Sequence variants of a minibinder against a hemerythrin-like protein

The target was a hemerythrin-like domain-containing protein from Pseudomonadota. Its site was a helical surface on which aromatic and aliphatic side chains lay among charged ones.

Target sequence: MRNIVWDKKFELGHEKIDFEHRIFLDLIRSCSLLDEDRLRSSRLLREVEKYADFHFLSEENLMLDINYPDYEEHRAEHEYLLAQLKEKCFEYKHHDIELSELTGFLFEWFALHTTQVEAKLTRYIKAQQ

Starting binder sequence: MLTEKERFDQLEKTFNETVEVFGELLAALEEAGDEEVVKIRKRFAKYFKEVGEEFKKTRKRLDA

This is the structural model for those sequences.
Amino acid sequence: MRNIVWDKKFELGHEKIDFEHRIFLDLIRSCSLLDEDRLRSSRLLREVEKYADFHFLSEENLMLDINYPDYEEHRAEHEYLLAQLKEKCFEYKHHDIELSELTGFLFEWFALHTTQVEAKLTRYIKAQQ
Amino acid sequence: MLTEKERFDQLEKTFNETVEVFGELLAALEEAGDEEVVKIRKRFAKYFKEVGEEFKKTRKRLDA
Repeated sequence: MRNIVWDKKFELGHEKIDFEHRIFLDLIRSCSLLDEDRLRSSRLLREVEKYADFHFLSEENLMLDINYPDYEEHRAEHEYLLAQLKEKCFEYKHHDIELSELTGFLFEWFALHTTQVEAKLTRYIKAQQ
Repeated sequence: MLTEKERFDQLEKTFNETVEVFGELLAALEEAGDEEVVKIRKRFAKYFKEVGEEFKKTRKRLDA
């Protein structure tokens, strides 16, 4: 889990989006660094949820501002992540999964979403310029 | 469909909630003393302050 680090493939070339993604990844890494402290790790998970809400709403507003054709599909990916995050946080709180399983899920989701779904958005933005 | 002002209202509200949660945890984490987590937290605090300044500019424009 200490391999949760920024990688060049996550750089999409959009300054605001890349910076917000780095913050998101740093939050995921912070959770993995507190593996043995359930009180602190549980509080960090709430921060991950709150930041995800903010980040997704920010992107969704951008998508609406530019009339992004794939807005609904992209938003559905965000809704899926938030639903999964809520479920996994509940499972973690009830000792049904370990923290590493939750942070591993988040990192795998982040990597796939960034390199595939976000990449489509940033390519569309650049094409409009 | 929401107006630009209404979408910004929602975004600003969500941002403020995020900042509030960070404020509650920062003091506790400083007592815990994990240096790497503290460094990551300080980067978040700087980012949130910069976003807050940009939101002040946006609010001023939308209310003009």

All structures and binding effects described here were predicted by computation, and none was measured in an experiment. The 64-residue binder met the target with two helices. Each design was made from, and compared with, the best sequence up to that point, called the template. All swaps were in the binder.

The p.Leu25Met design was a better predicted binder than the start. In the first helix, Leu25 had rested against target Arg43, Leu44 and Glu47. Methionine kept Arg43 and Glu47, while binder Val21 gained a contact with target Lys50. Its flexible, unbranched side chain may have fitted the stems of these charged residues more easily. This design became the template.

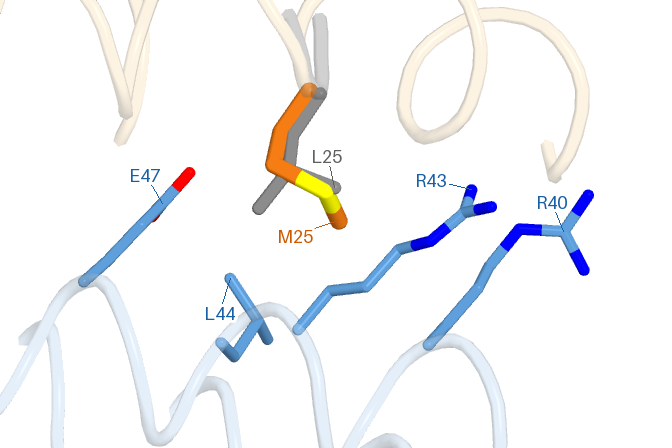
The p.Leu25Met swap near target Arg43, Leu44 and Glu47, with the old side chain gray, the new one orange and target residues blue. Throughout, dashed lines are the polar contacts of just the one model drawn; the text goes by what most predictions agree on, which may be fewer bonds.

For p.Phe15Ile with p.Glu54Asp, the predicted effect was strongly negative. Binder Phe15 had lain against target Phe54, and binder Glu54, in the second helix, had only grazed target Lys16. The variant could not be placed reliably on the target. Loss of the aromatic pairing was a plausible cause, but the two swaps were not separated.

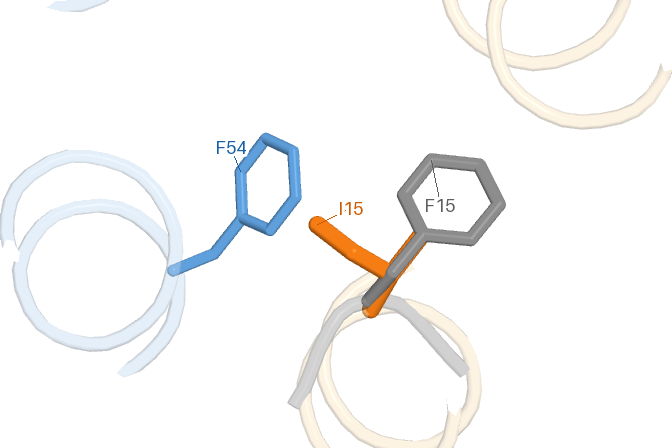
The p.Phe15Ile swap beside target Phe54, with the variant laid onto the template's pose.

The p.Arg7Leu design was expected to be a much weaker binder. Early in the first helix, Arg7 had formed a salt bridge with target Asp65 and met target Asn61 through packing and a backbone hydrogen bond. No dependable binding arrangement emerged with leucine, whose short, nonpolar side chain probably suited this polar edge poorly.

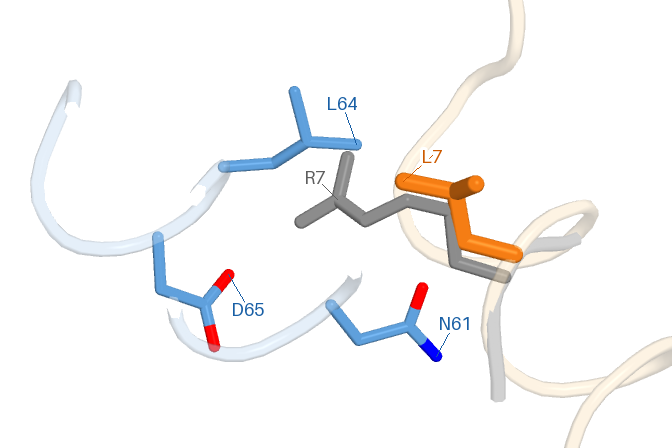
The p.Arg7Leu swap near target Asn61, Leu64 and Asp65.

Combining p.Ala28Glu with p.Phe55Tyr gave a much better predicted binder. Ala28, in the first helix, had made a backbone hydrogen bond with target Arg40, whereas glutamate formed a salt bridge with target Arg43. In the second helix, Tyr55 lay against target Phe54 as phenylalanine had. The new charge pair offered an explanation, although this design alone could not divide the credit. Both swaps joined Met25 in the template.

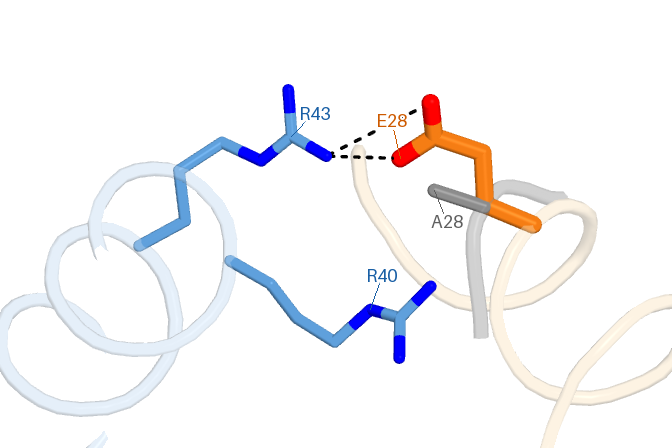
The p.Ala28Glu swap beside target Arg40 and Arg43.

With p.Phe15Tyr and p.Glu17Leu, the design was a far poorer predicted binder. Binder Phe15 had contacted target Phe54, and binder Glu17 had paired with target Lys50. One swap added a hydroxyl to a nonpolar contact and the other removed a complementary charge. Either could have mattered, and the modelled complex was too uncertain to show new contacts.

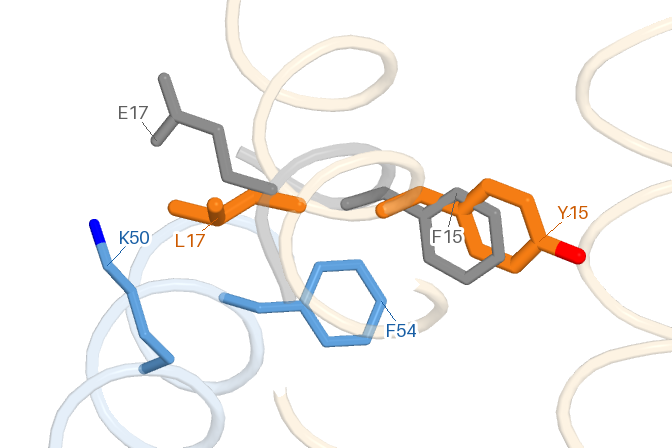
The p.Phe15Tyr and p.Glu17Leu swaps near target Lys50 and Phe54, with the variant laid onto the template's pose.

The predicted effect of p.Arg7His was negative. Histidine still touched target Asn61 and Leu64, as the template's arginine had, and added Glu60, but the hydrogen bond with Asn61 and the salt bridge with Asp65 were gone. Binder Glu4 also came close to target Asp65. A shorter, mostly neutral side chain may have left these neighbouring acids less well balanced.

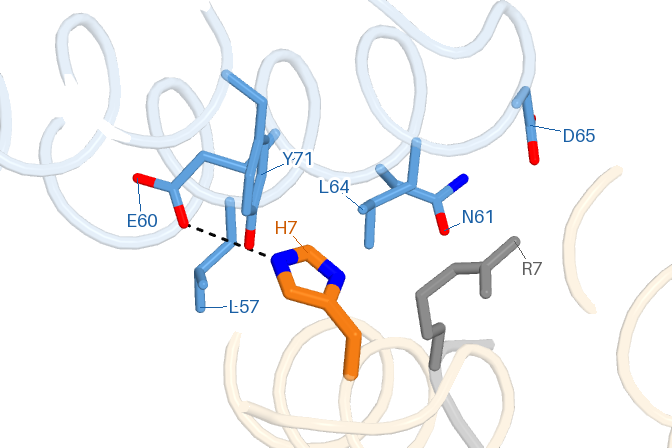
The p.Arg7His swap among target Glu60, Asn61, Leu64 and Asp65.

The reversion p.Tyr55Phe left predicted binding essentially unchanged. Either ring rested on target Phe54, so the hydroxyl appeared dispensable. Because this design retained binder Glu28, it pointed to p.Ala28Glu as the source of the earlier large gain. The template kept Tyr55.

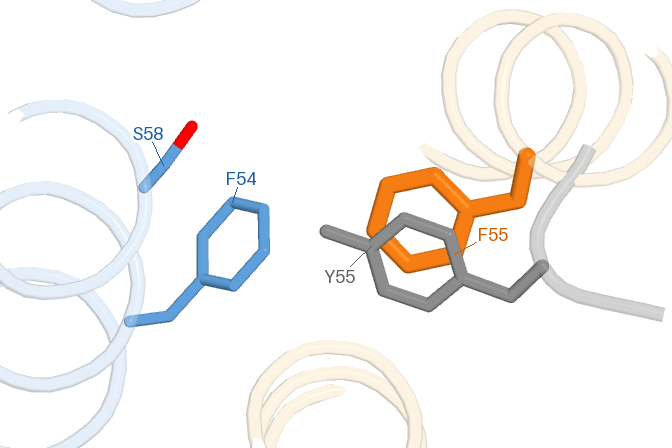
The p.Tyr55Phe swap beside target Phe54 and Ser58.

The p.Leu11Tyr design was a much poorer predicted binder. From the first helix, Leu11 had fitted against target Phe54, Leu57 and Ser58, whereas tyrosine retained only Leu57. Nearby, binder Arg7 lost its contacts with target Asn61. The longer, rigid side chain probably could not occupy the space that leucine had filled.

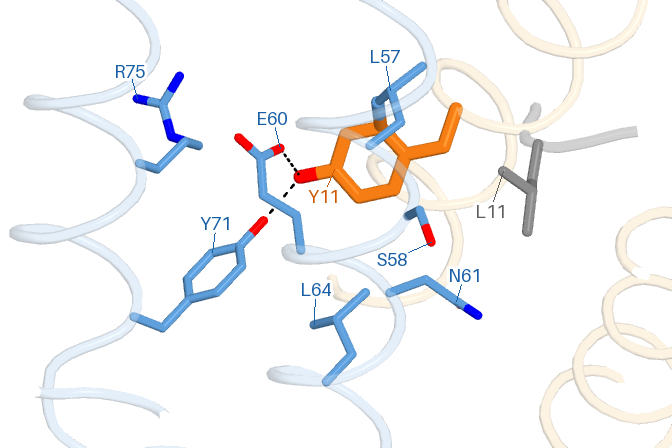
The p.Leu11Tyr swap near target Leu57, Ser58, Glu60 and Asn61.

At the same position, p.Leu11Asn had a strongly negative predicted effect. Asparagine kept contact with target Leu57 and Ser58 but not Phe54. Since it is close to leucine in size and shape, the result suggested that this spot needed nonpolar character as well as a good fit.

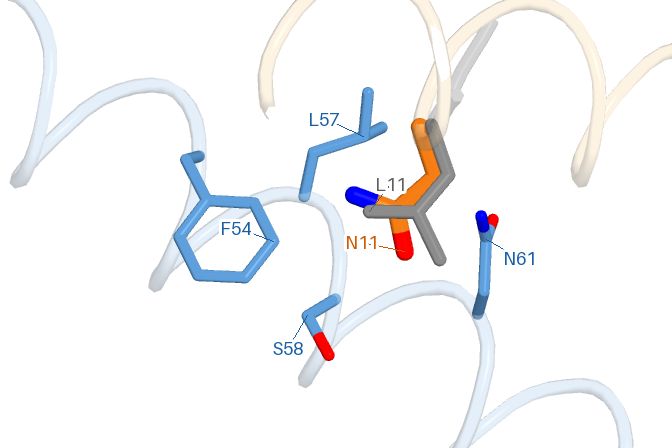
The p.Leu11Asn swap near target Phe54, Leu57, Ser58 and Asn61.

The design carrying p.Arg7Trp was expected to be a far weaker binder. Tryptophan lay against target Leu57 and Leu64 and gave up arginine's interactions with Asn61 and Asp65. Farther away, binder Glu36 lost its contacts with target Arg29 and Leu33. A large hydrophobic surface was apparently no substitute for a flexible, polar side chain here.

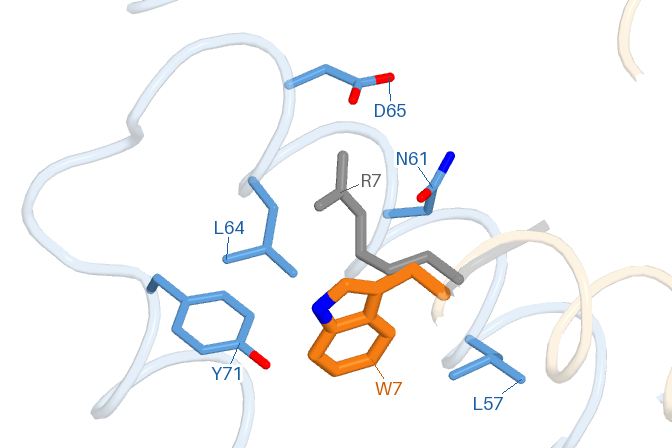
The p.Arg7Trp swap among target Leu57, Asn61, Leu64 and Asp65.

For p.Phe48Glu, the predicted effect was large and negative. Phe48, in the second helix, had leaned on target Tyr51, but glutamate found no lasting partner. In the first helix, binder Glu17 and Thr18 also lost their polar links to target Lys50. Putting a charge in place of this ring may therefore have disturbed the seating of both helices.

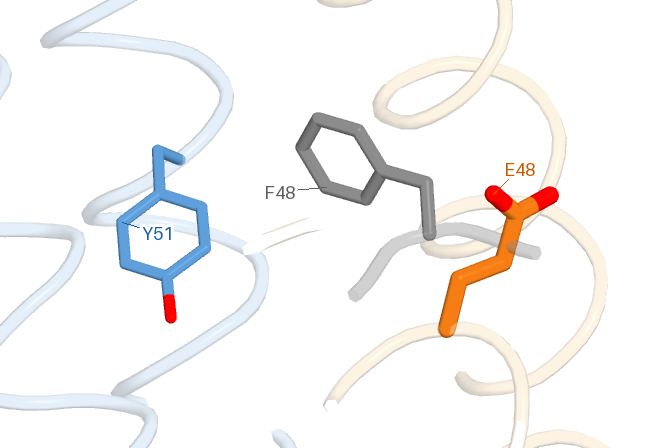
The p.Phe48Glu swap beside target Tyr51.

Together, p.Arg7Lys and p.Glu17Asp made a much poorer predicted binder. Lysine preserved the interactions with target Asn61 and Asp65, though not the contact with Leu64. Aspartate, one methylene shorter than glutamate, no longer paired with target Lys50. Insufficient reach at binder position 17 was a reasonable inference, but the lysine could also have contributed. Conserving both charges was not enough.

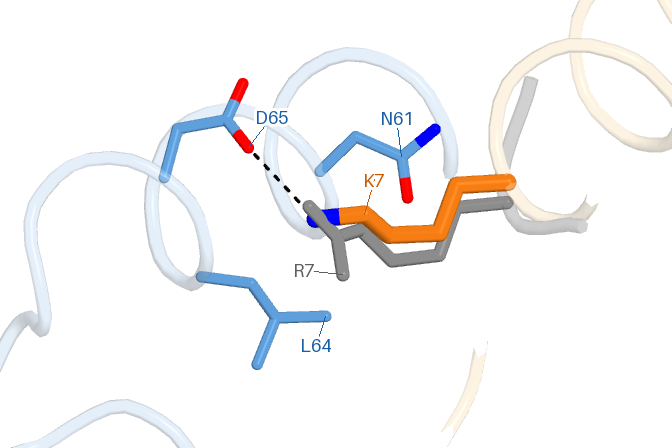
The p.Arg7Lys swap near target Asn61, Leu64 and Asp65.

The design with p.Phe22Ile and p.Tyr55Phe was expected to be a weaker binder. Phe22, in the first helix, had spanned target Leu27, Glu47 and Tyr51, and isoleucine fell short of Tyr51. Binder Phe55 only brushed target Phe54, and binder Glu17 and Thr18 lost their polar links to target Lys50. As p.Tyr55Phe alone had been neutral, the missing ring at position 22 was the likelier cause.

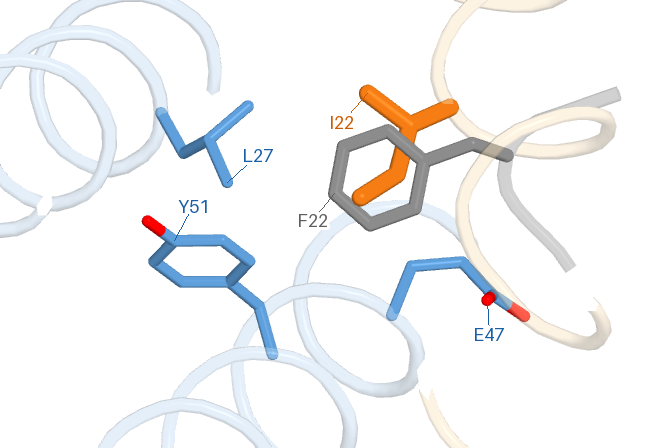
The p.Phe22Ile swap among target Leu27, Glu47 and Tyr51.

Pairing p.Glu36His with p.Arg41Ser had a strongly negative predicted effect. Both positions lay in the second helix. Histidine retained a contact with target Leu33 but lost the salt bridge with Arg29, while serine made no stable contact where arginine had paired with target Glu47. Two charge pairs disappeared at once, so their separate importance remained unknown.

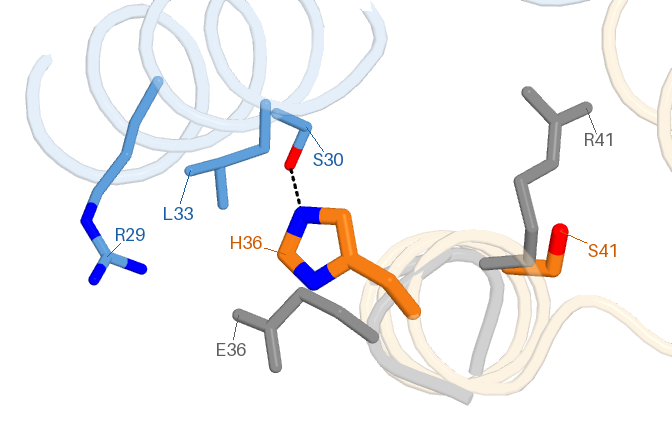
The p.Glu36His and p.Arg41Ser swaps with target Arg29, Ser30 and Leu33, the old binder being laid onto the new pose.

With p.Leu11Ala, the design was expected to be a much weaker binder. Leucine's packing against target Phe54, Leu57 and Ser58 gave way to marginal contact with Leu57 and Asn61. A methyl group probably left the space underfilled. Taken with the tyrosine and asparagine designs, this suggested a need for a medium-sized hydrophobic side chain.

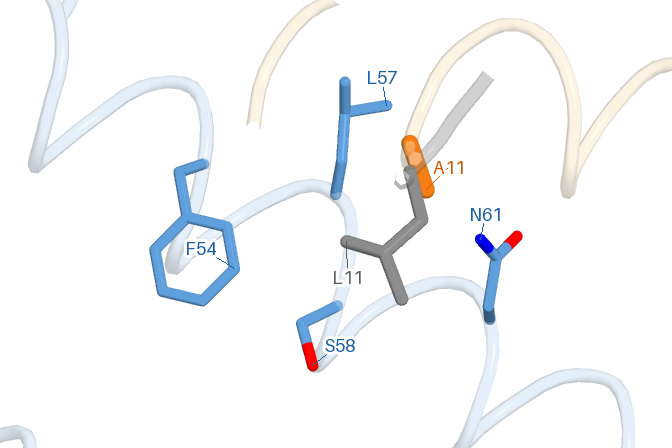
The p.Leu11Ala swap near target Phe54, Leu57, Ser58 and Asn61.

The p.Val21His swap produced a far poorer predicted binder. In the first helix, Val21 had nestled among target Arg46, Glu47 and Lys50. Histidine touched only Lys50, which in turn lost its salt bridge with binder Glu17 and its backbone hydrogen bond with binder Thr18. The larger, polar ring may have crowded a spot suited to a compact aliphatic group.

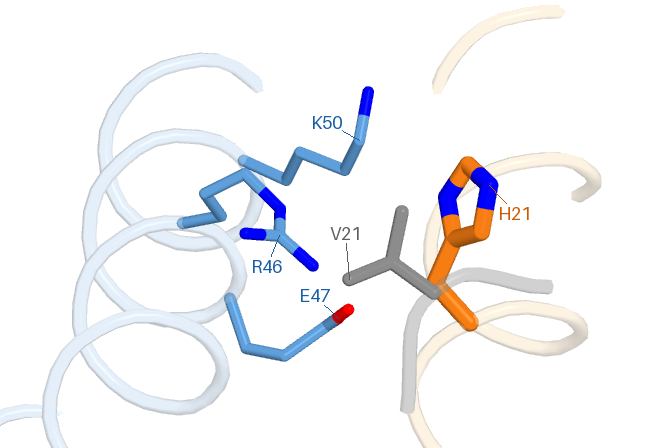
The p.Val21His swap among target Arg46, Glu47 and Lys50.

For p.Thr14Ala, the predicted effect was positive. In the first helix, alanine touched target Asp53 and Phe54 just as threonine had. Binder Phe22, Met25 and Glu28 gained packing against target Ile23, Glu47 and Arg43, respectively, although binder Arg7 lost its salt bridge with target Asp65. These mixed changes did not clearly explain the gain; alanine's smaller size or greater helix propensity may have helped. Ala14 was carried into the template.

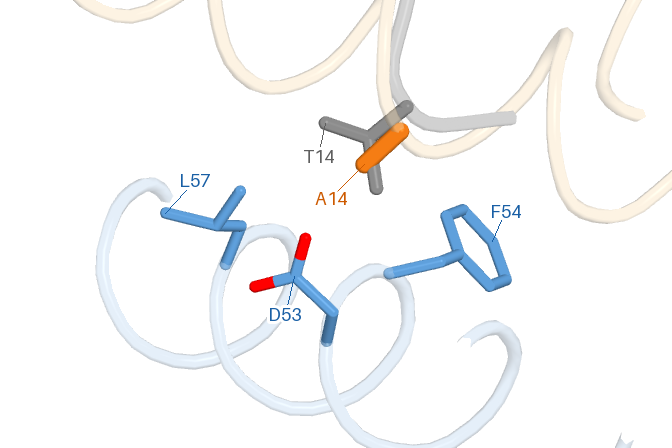
The p.Thr14Ala swap beside target Asp53, Phe54 and Leu57.

The design combining p.Met25Glu with p.Glu28Trp was a poorer predicted binder. Met25 had rested on target Arg43, Leu44 and Glu47. Glutamate there formed a salt bridge with Arg43, but lost Leu44 and sat near the like charge of Glu47. Tryptophan spread over target Leu39, Arg40 and Arg43 at the cost of binder Glu28's salt bridge. Charge repulsion may have offset the new packing, though neither swap was tested alone.

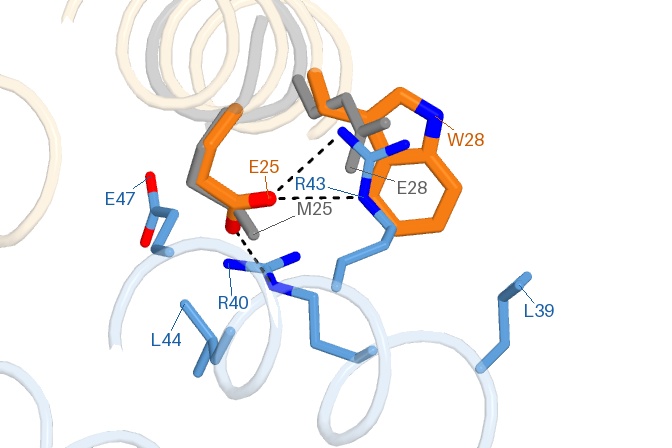
The p.Met25Glu and p.Glu28Trp swaps near target Leu39, Arg40, Arg43, Leu44 and Glu47.

The best design overall carried p.Thr14Ala, p.Leu25Met, p.Ala28Glu and p.Phe55Tyr. It was expected to be a much stronger binder than the start, and its interface was modelled with confidence.

Final binder sequence: MLTEKERFDQLEKAFNETVEVFGEMLAELEEAGDEEVVKIRKRFAKYFKEVGEEYKKTRKRLDA

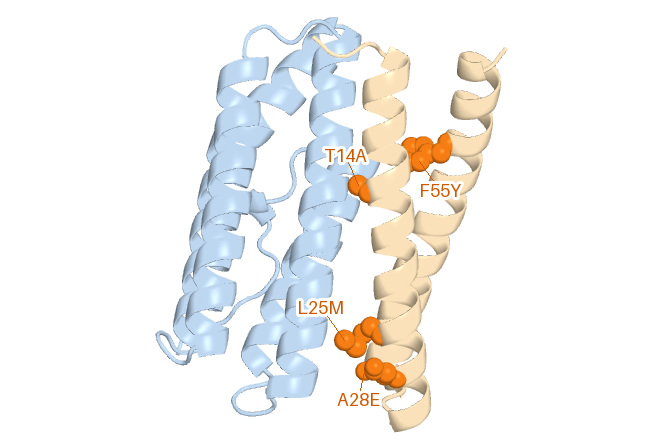
The final complex, with the target pale blue, the binder pale orange and side chains that differ from the start shown as orange spheres.

Overall, the predictions favored closely fitted nonpolar side chains over target Tyr51, Phe54 and Leu57. On the binder, this meant leucine at position 11, alanine at 14 and aromatic rings at 22 and 48, with either phenylalanine or tyrosine at 55. Binder Phe15 probably belonged to this group, although it was changed only alongside other swaps. Binder Phe44 and Tyr47 covered the region around target Phe19 but were never varied. Along the target's charged side chains from Arg43 to Lys50, the predictions favored compact valine at binder position 21 and flexible methionine at 25.

Around this core, they favored glutamate at binder position 28, facing target Arg43, and arginine at position 7, near target Asn61 and Leu64, even though its salt bridge with Asp65 was absent from the best design. Evidence from paired swaps more tentatively supported keeping binder Glu17 opposite target Lys50 and binder Arg41 opposite target Glu47. The changes to avoid, as modelled, were a much larger, much smaller or polar side chain at binder position 11, leucine or a ring at 7, a polar ring at 21, a negative charge at 48 and possibly an acid at 25, next to target Glu47.